# Nanobody side chains against a thioredoxin domain-containing protein

The target was a thioredoxin domain-containing protein from Polypedilum vanderplanki.

Target sequence: MSDEVFQIHNETEFNDQVLSTKDSVVIGFFAPNCDSCATVNSRTQQVIEDMNGKIHMVKVNIAELSDLSKKYGVTSTPLLAVARNGEVKKKKLSGMTEMDEIQKFIEDSIGKEDE

Starting nanobody, numbered sequentially along the chain: QVQLQESGGGLVQPGGSLTLSCAASGYTSGIISAGWFRQAPGKENEGVAAINWDSGRATYADSVKGRFTISRDNAKDTVYLRMNSLKPEDTAIYYCASVAYNEERDVWRLYWGQGTQVTVSS

A model of the two together, with the target as the first chain:
């Protein structure tokens, strides 16, 4: 498990790290002091590790970036979104989710490797 | 859908100032933020500044904080980047970009202008 996930601190950084890249990115929208967010974050990191570098993760503290989060349709936490080729998908995965749900959500969002 | 046109680039001495403009046209009601990226020779594109379309809250890359100011004219769909205390390291093609929802693909993405050259040289 990686020691740290890249934290997005502002809209400029979000646009740079998520939208101006060709990489696939899982975006975790989390609140501070949120046990379920910590659990989903840990599960997501494990899923990404098992995918052997096909996707990486960034996280957003919705208390710091509430305007940004609202614009992307974030209404609850924990919430996961996926970006591929600089496009953030509308579909989200919300709530306390298990690793297999997270893996399926990510795979569906980026497509299978052979596609 | 959204179209962006930059202007205001040019040659300026170190320590000088320029203001870049970006006019948005087409269907602009879907814009959620706008900003500037730059690409220096041999380097990757980097985000410079962004402004939230509704709240007007501005953010900046660390390398330009205190020197650059992004603003928006609410009556016109135009974004500005005022650049002060320019350094040779600021030499780049500057691209206006906006984040908007694309209804056909159900995604949020950047829409890009064509770029305007800024050269800082004595």

All structures and outcomes here came from computation, and none was measured.

## CDR3 and CDR1 around the target's Y72

Replacing W with L at position 108, in CDR3, appeared to leave predicted affinity far lower. W108 had rested against the target's Y72, V88, K89 and K90, and shared a backbone hydrogen bond with V88. The leucine design had no reliable placement, suggesting that a smaller aliphatic group could not stand in for the broad indole ring.

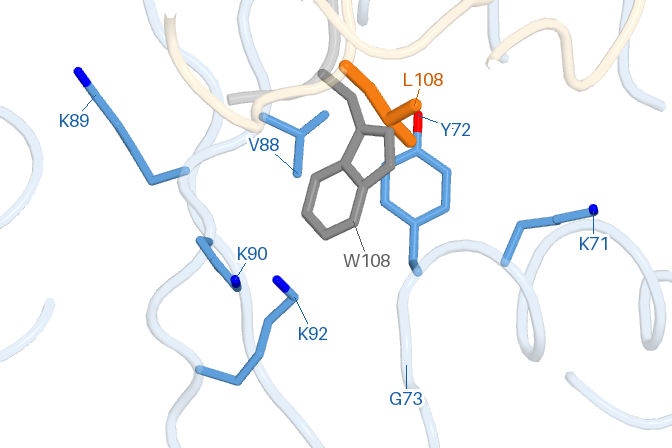
W to L at position 108 near Y72, V88, K89 and K90, with the old side chain gray, the new one orange and target residues blue. Only one of the repeated predictions is pictured each time, with dashes for its possible hydrogen bonds; the text goes by what most predictions agree on, which may be fewer bonds.

When the binder underwent I to R at position 32, in CDR1, the complex was predicted to form much less readily. I32 had lain against the target's K71 and Y72. No dependable arrangement emerged with arginine, whose length and positive charge probably suited a spot beside lysine poorly.

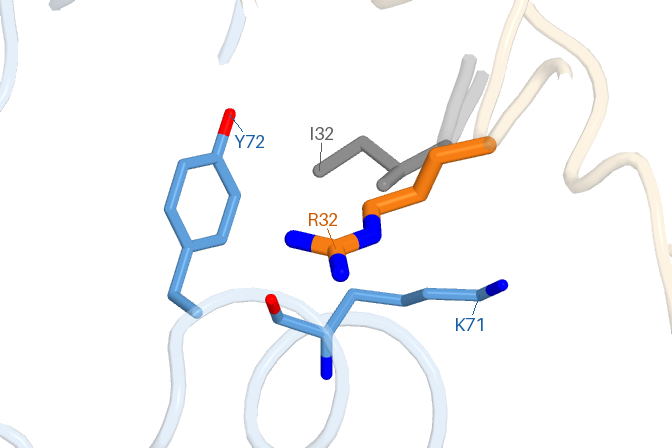
I to R at position 32, overlaid on the earlier design's pose beside K71 and Y72.

Think of I to T at position 32 as a predicted upgrade to binding. Threonine, smaller and more polar but still branched, kept the contact with the target's K71 and gave up Y72. Elsewhere, the binder's S33 gained a hydrogen bond to E11, and its R109 a salt bridge to E87. A compact, uncharged residue may have let the loops settle more favorably. This became the best design so far.

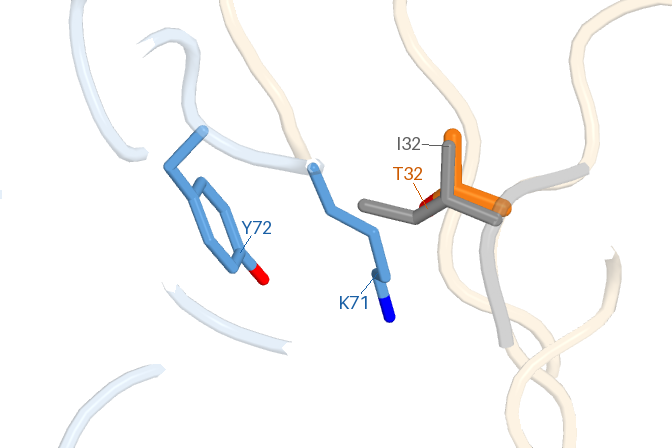
I to T at position 32 beside K71 and Y72.

Against this T32 design, W to Y at position 108 was computed to be far weaker. Alongside its earlier contacts, W108 had by now been hydrogen bonding to the backbone of the target's K71. Tyrosine is aromatic and can also donate a hydrogen bond, yet the model could not place this binder with confidence. Tryptophan's particular size and shape seemed to matter.

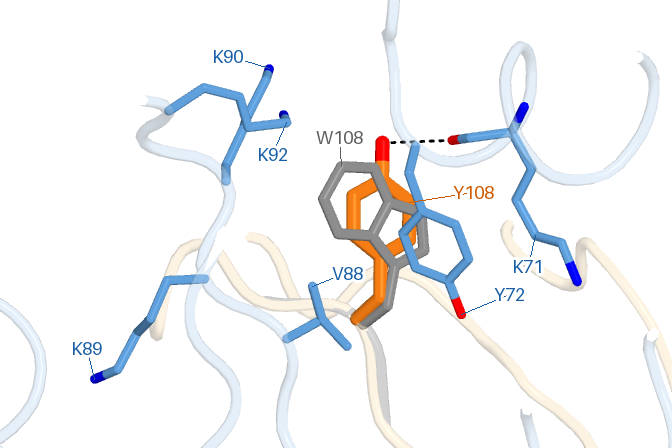
W to Y at position 108 among K71, Y72, V88, K89 and K90.

## CDR3 along the target strand

V to I at position 107 seemed to leave predicted affinity about where it was. Both side chains lay along the target's E87, V88 and K89, as suits branched hydrophobic residues against a strand. The extra carbon found no new partner, and the salt bridge from the binder's R109 to E87 disappeared. Valine stayed.

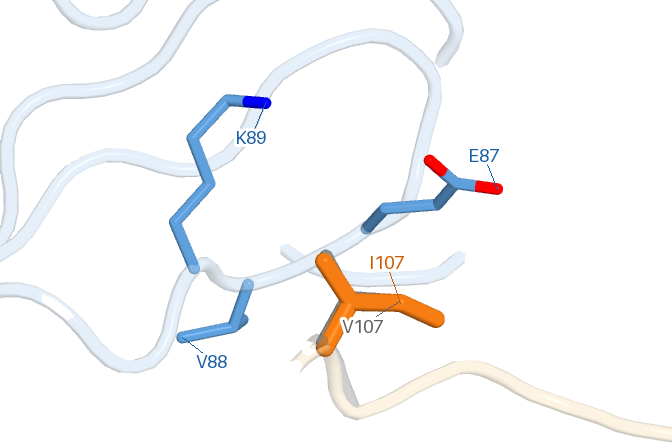
V to I at position 107 along E87, V88 and K89.

With V in place of W at position 108, the complex was expected to form far less readily. No trustworthy pose was found. Valine presumably could not span the gap from the target's Y72 to K90 as tryptophan had, and its side chain had no hydrogen bond to offer the K71 backbone.

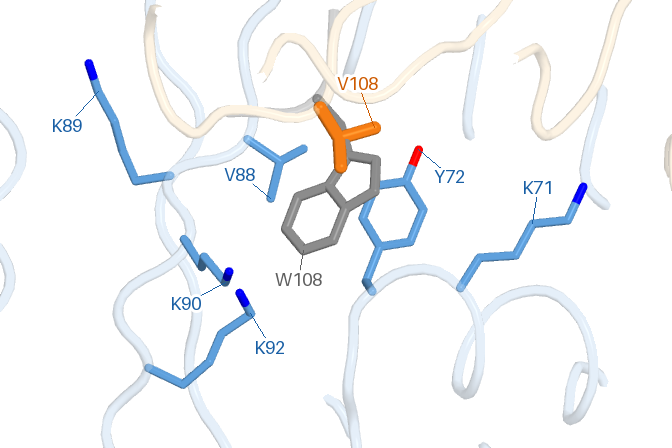
W to V at position 108 near K71, Y72, V88 and K90.

V to G at position 107 amounted to a severe downgrade in predicted binding. The binder's position became uncertain. Glycine removed the side chain that had covered the target's E87 to K89, and may also have loosened the backbone next to W108.

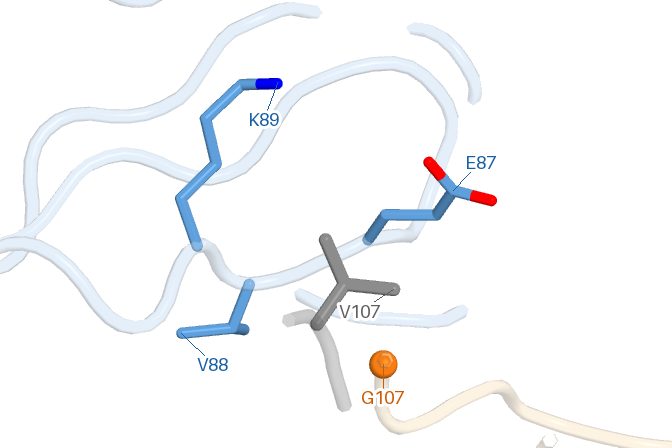
V to G at position 107, overlaid on the earlier design's pose by E87, V88 and K89.

V to E at position 107, compared with the best design so far, was modelled as much weaker. It too lacked a credible placement. Glutamate would have put a negative charge near the target's E87, on a surface that valine and isoleucine had covered with hydrocarbon. The nearby K89 apparently offered no rescue, and V107 was kept.

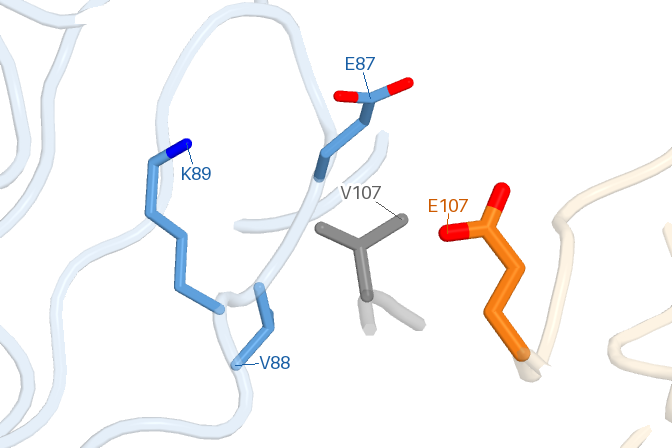
V to E at position 107, overlaid on the earlier design's pose by E87, V88 and K89.

## CDR2 and CDR1 facing E11, D67 and K71

It appeared that R to Y at position 57, in CDR2, left predicted affinity essentially unchanged. R57 had formed a salt bridge with the target's D67, whereas tyrosine made no lasting contact. The binder's S55 also lost its hydrogen bond to D67. These polar links probably contributed little, perhaps because water competed for them. Arginine was retained.

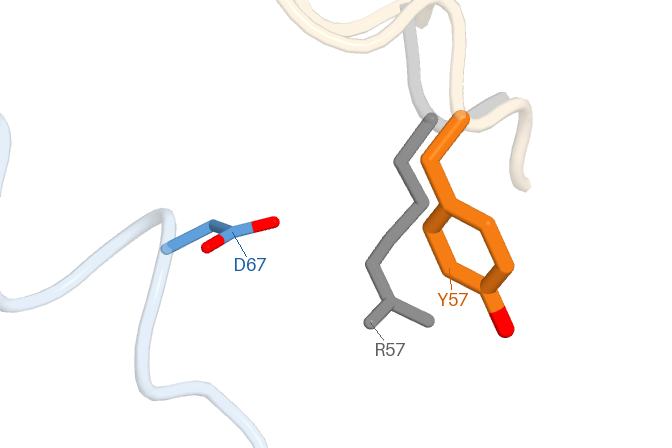
R to Y at position 57 near D67.

Once the binder underwent S to Q at position 33, in CDR1, the modelled complex formed far less readily. Serine had hydrogen bonded to the target's E11 and K71, but the longer glutamine reached N15 instead. The binder's R57 gained a salt bridge to E11 and W108 leaned on K71, while A50 lost its packing on T12 and S55 its bond to D67. The extra length seemed to shift the interface in a way the new contacts did not repay.

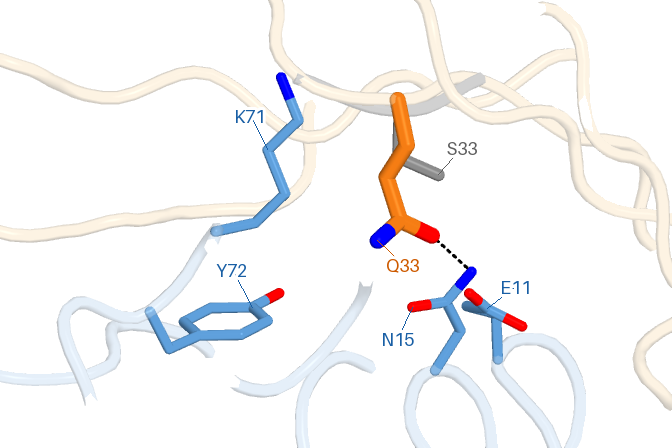
S to Q at position 33 among E11, N15, K71 and Y72.

Think of S to D at position 55 as neutral for predicted binding. A hydrogen bond to the target's D67 gave way to neighboring negative charges, and the binder's R109 stopped packing on E87. The contacts did not explain why this cost so little. Serine remained.

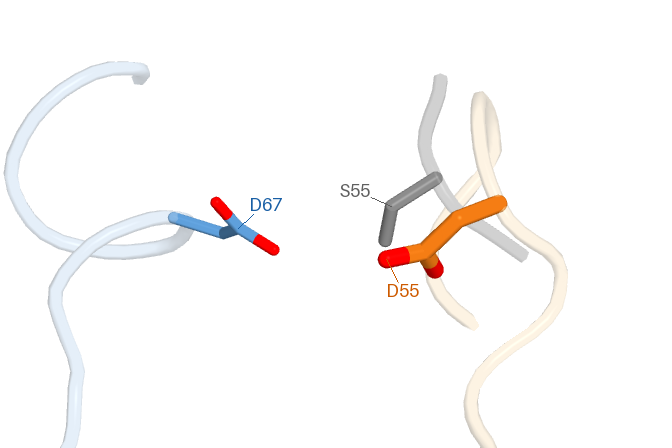
S to D at position 55 beside D67.

R to F at position 57, set against the best design so far, was predicted to be roughly equivalent. Like tyrosine, phenylalanine found no stable partner, and both R57's salt bridge and S55's hydrogen bond to the target's D67 were lost. This again suggested that D67 was dispensable. The replacement was not adopted.

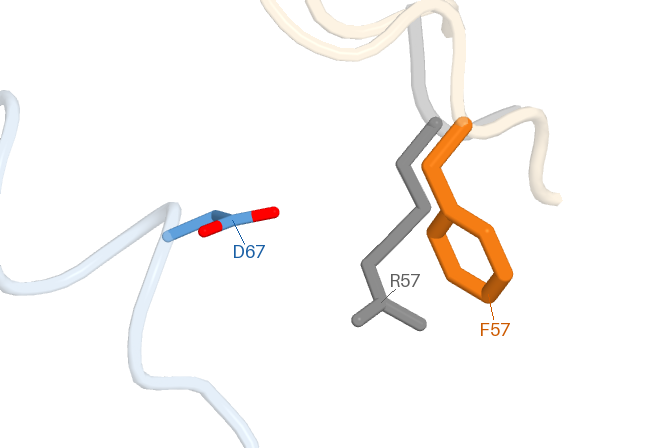
R to F at position 57 near D67.

N to D at position 52, in CDR2, seemed to leave predicted affinity higher. Asparagine had only grazed the target's E11, D67 and K71. Aspartate, of almost the same size, pressed against K71 and formed a salt bridge with it. That pairing apparently outweighed the like charge of nearby E11 and the loss of the hydrogen bond from the binder's S55 to D67. With T32 and D52, this became the best design so far.

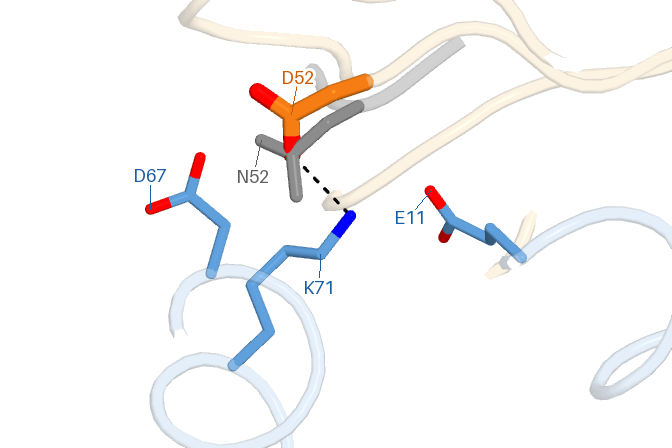
N to D at position 52 among E11, D67 and K71.

When that design underwent D to R at position 52, its complex was predicted to form much less readily. Reversing the charge removed the acidic partner of the target's K71, and no reliable arrangement remained. Although E11 and D67 were close, a bulky positive side chain probably crowded or repelled the lysine. Aspartate stayed.

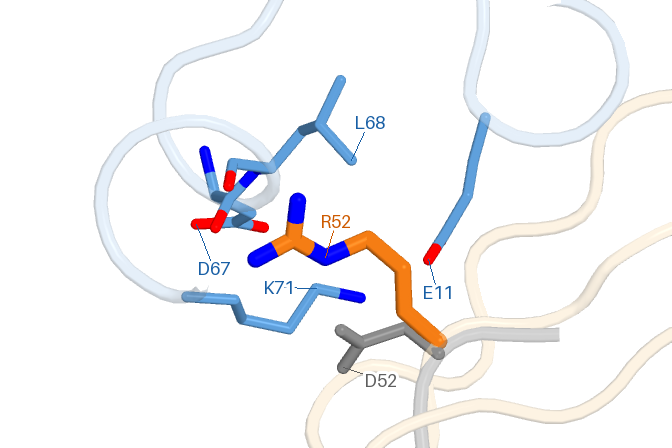
D to R at position 52, overlaid on the earlier design's pose near E11, D67 and K71.

## CDR3 at L19 and E87

V to K at position 99 was a major downgrade to predicted binding. V99 had made a hydrophobic contact with the target's L19, and the lysine design could not be placed convincingly. Fitting a long, charged side chain against leucine was probably costly, so valine was kept.

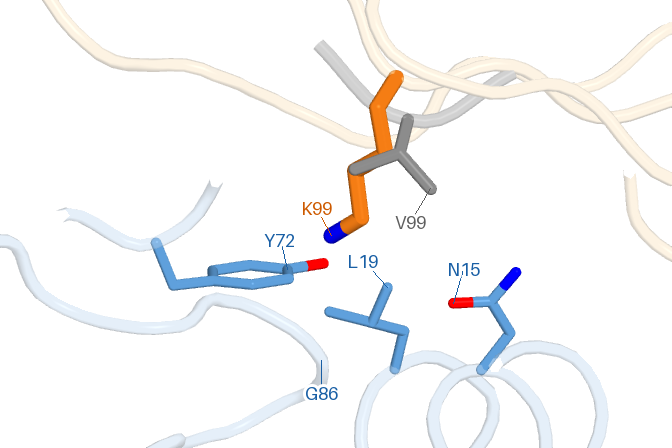
V to K at position 99, overlaid on the earlier design's pose near N15, L19 and Y72.

R to K at position 105 was computed to be about equivalent to the best design so far. Both residues formed a salt bridge with the target's E87, so either positive group seemed sufficient. Arginine was retained.

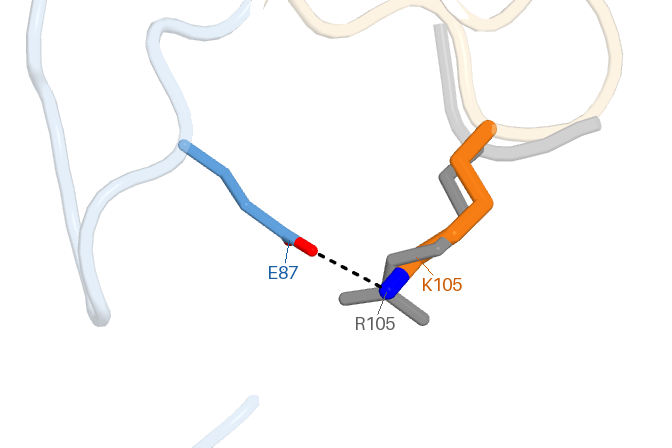
R to K at position 105 beside E87.

## The whole interface

The best design overall carried I to T at position 32 and N to D at position 52. It had a confidently modelled interface and was predicted to bind far better than the starting nanobody.

Final sequence: QVQLQESGGGLVQPGGSLTLSCAASGYTSGITSAGWFRQAPGKENEGVAAIDWDSGRATYADSVKGRFTISRDNAKDTVYLRMNSLKPEDTAIYYCASVAYNEERDVWRLYWGQGTQVTVSS

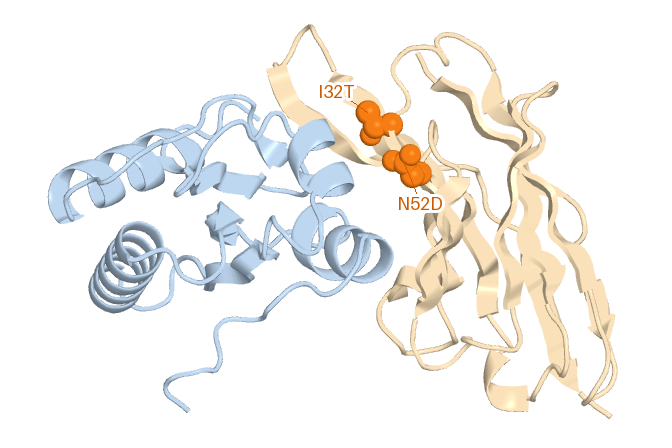
The final complex, with the target pale blue, the binder pale orange and the changed side chains at positions 32 and 52 as orange spheres.

The predictions favored a CDR3 anchored by W108, lying between the target's Y72 and V88 to K90 and hydrogen bonded to the K71 backbone. Leucine, tyrosine and valine were all poor substitutes. Position 107 needed a branched hydrophobic residue, valine or isoleucine, and V99 suited the target's L19.

Around the target's K71 and E11, the predictions favored compact polar side chains: threonine at 32, serine at 33 and aspartate at 52. Positions 55 and 57, facing D67, tolerated the replacements tried, and 105 accepted either arginine or lysine opposite E87. The binder's F37, G47, A50, T59, L110 and W112 also touched the target's N10 to S20 stretch, but their importance went untested.

Beyond replacing W108, the changes to avoid were arginine at 32 or 52, a longer side chain such as glutamine at 33, lysine at 99, and glycine or glutamate at 107.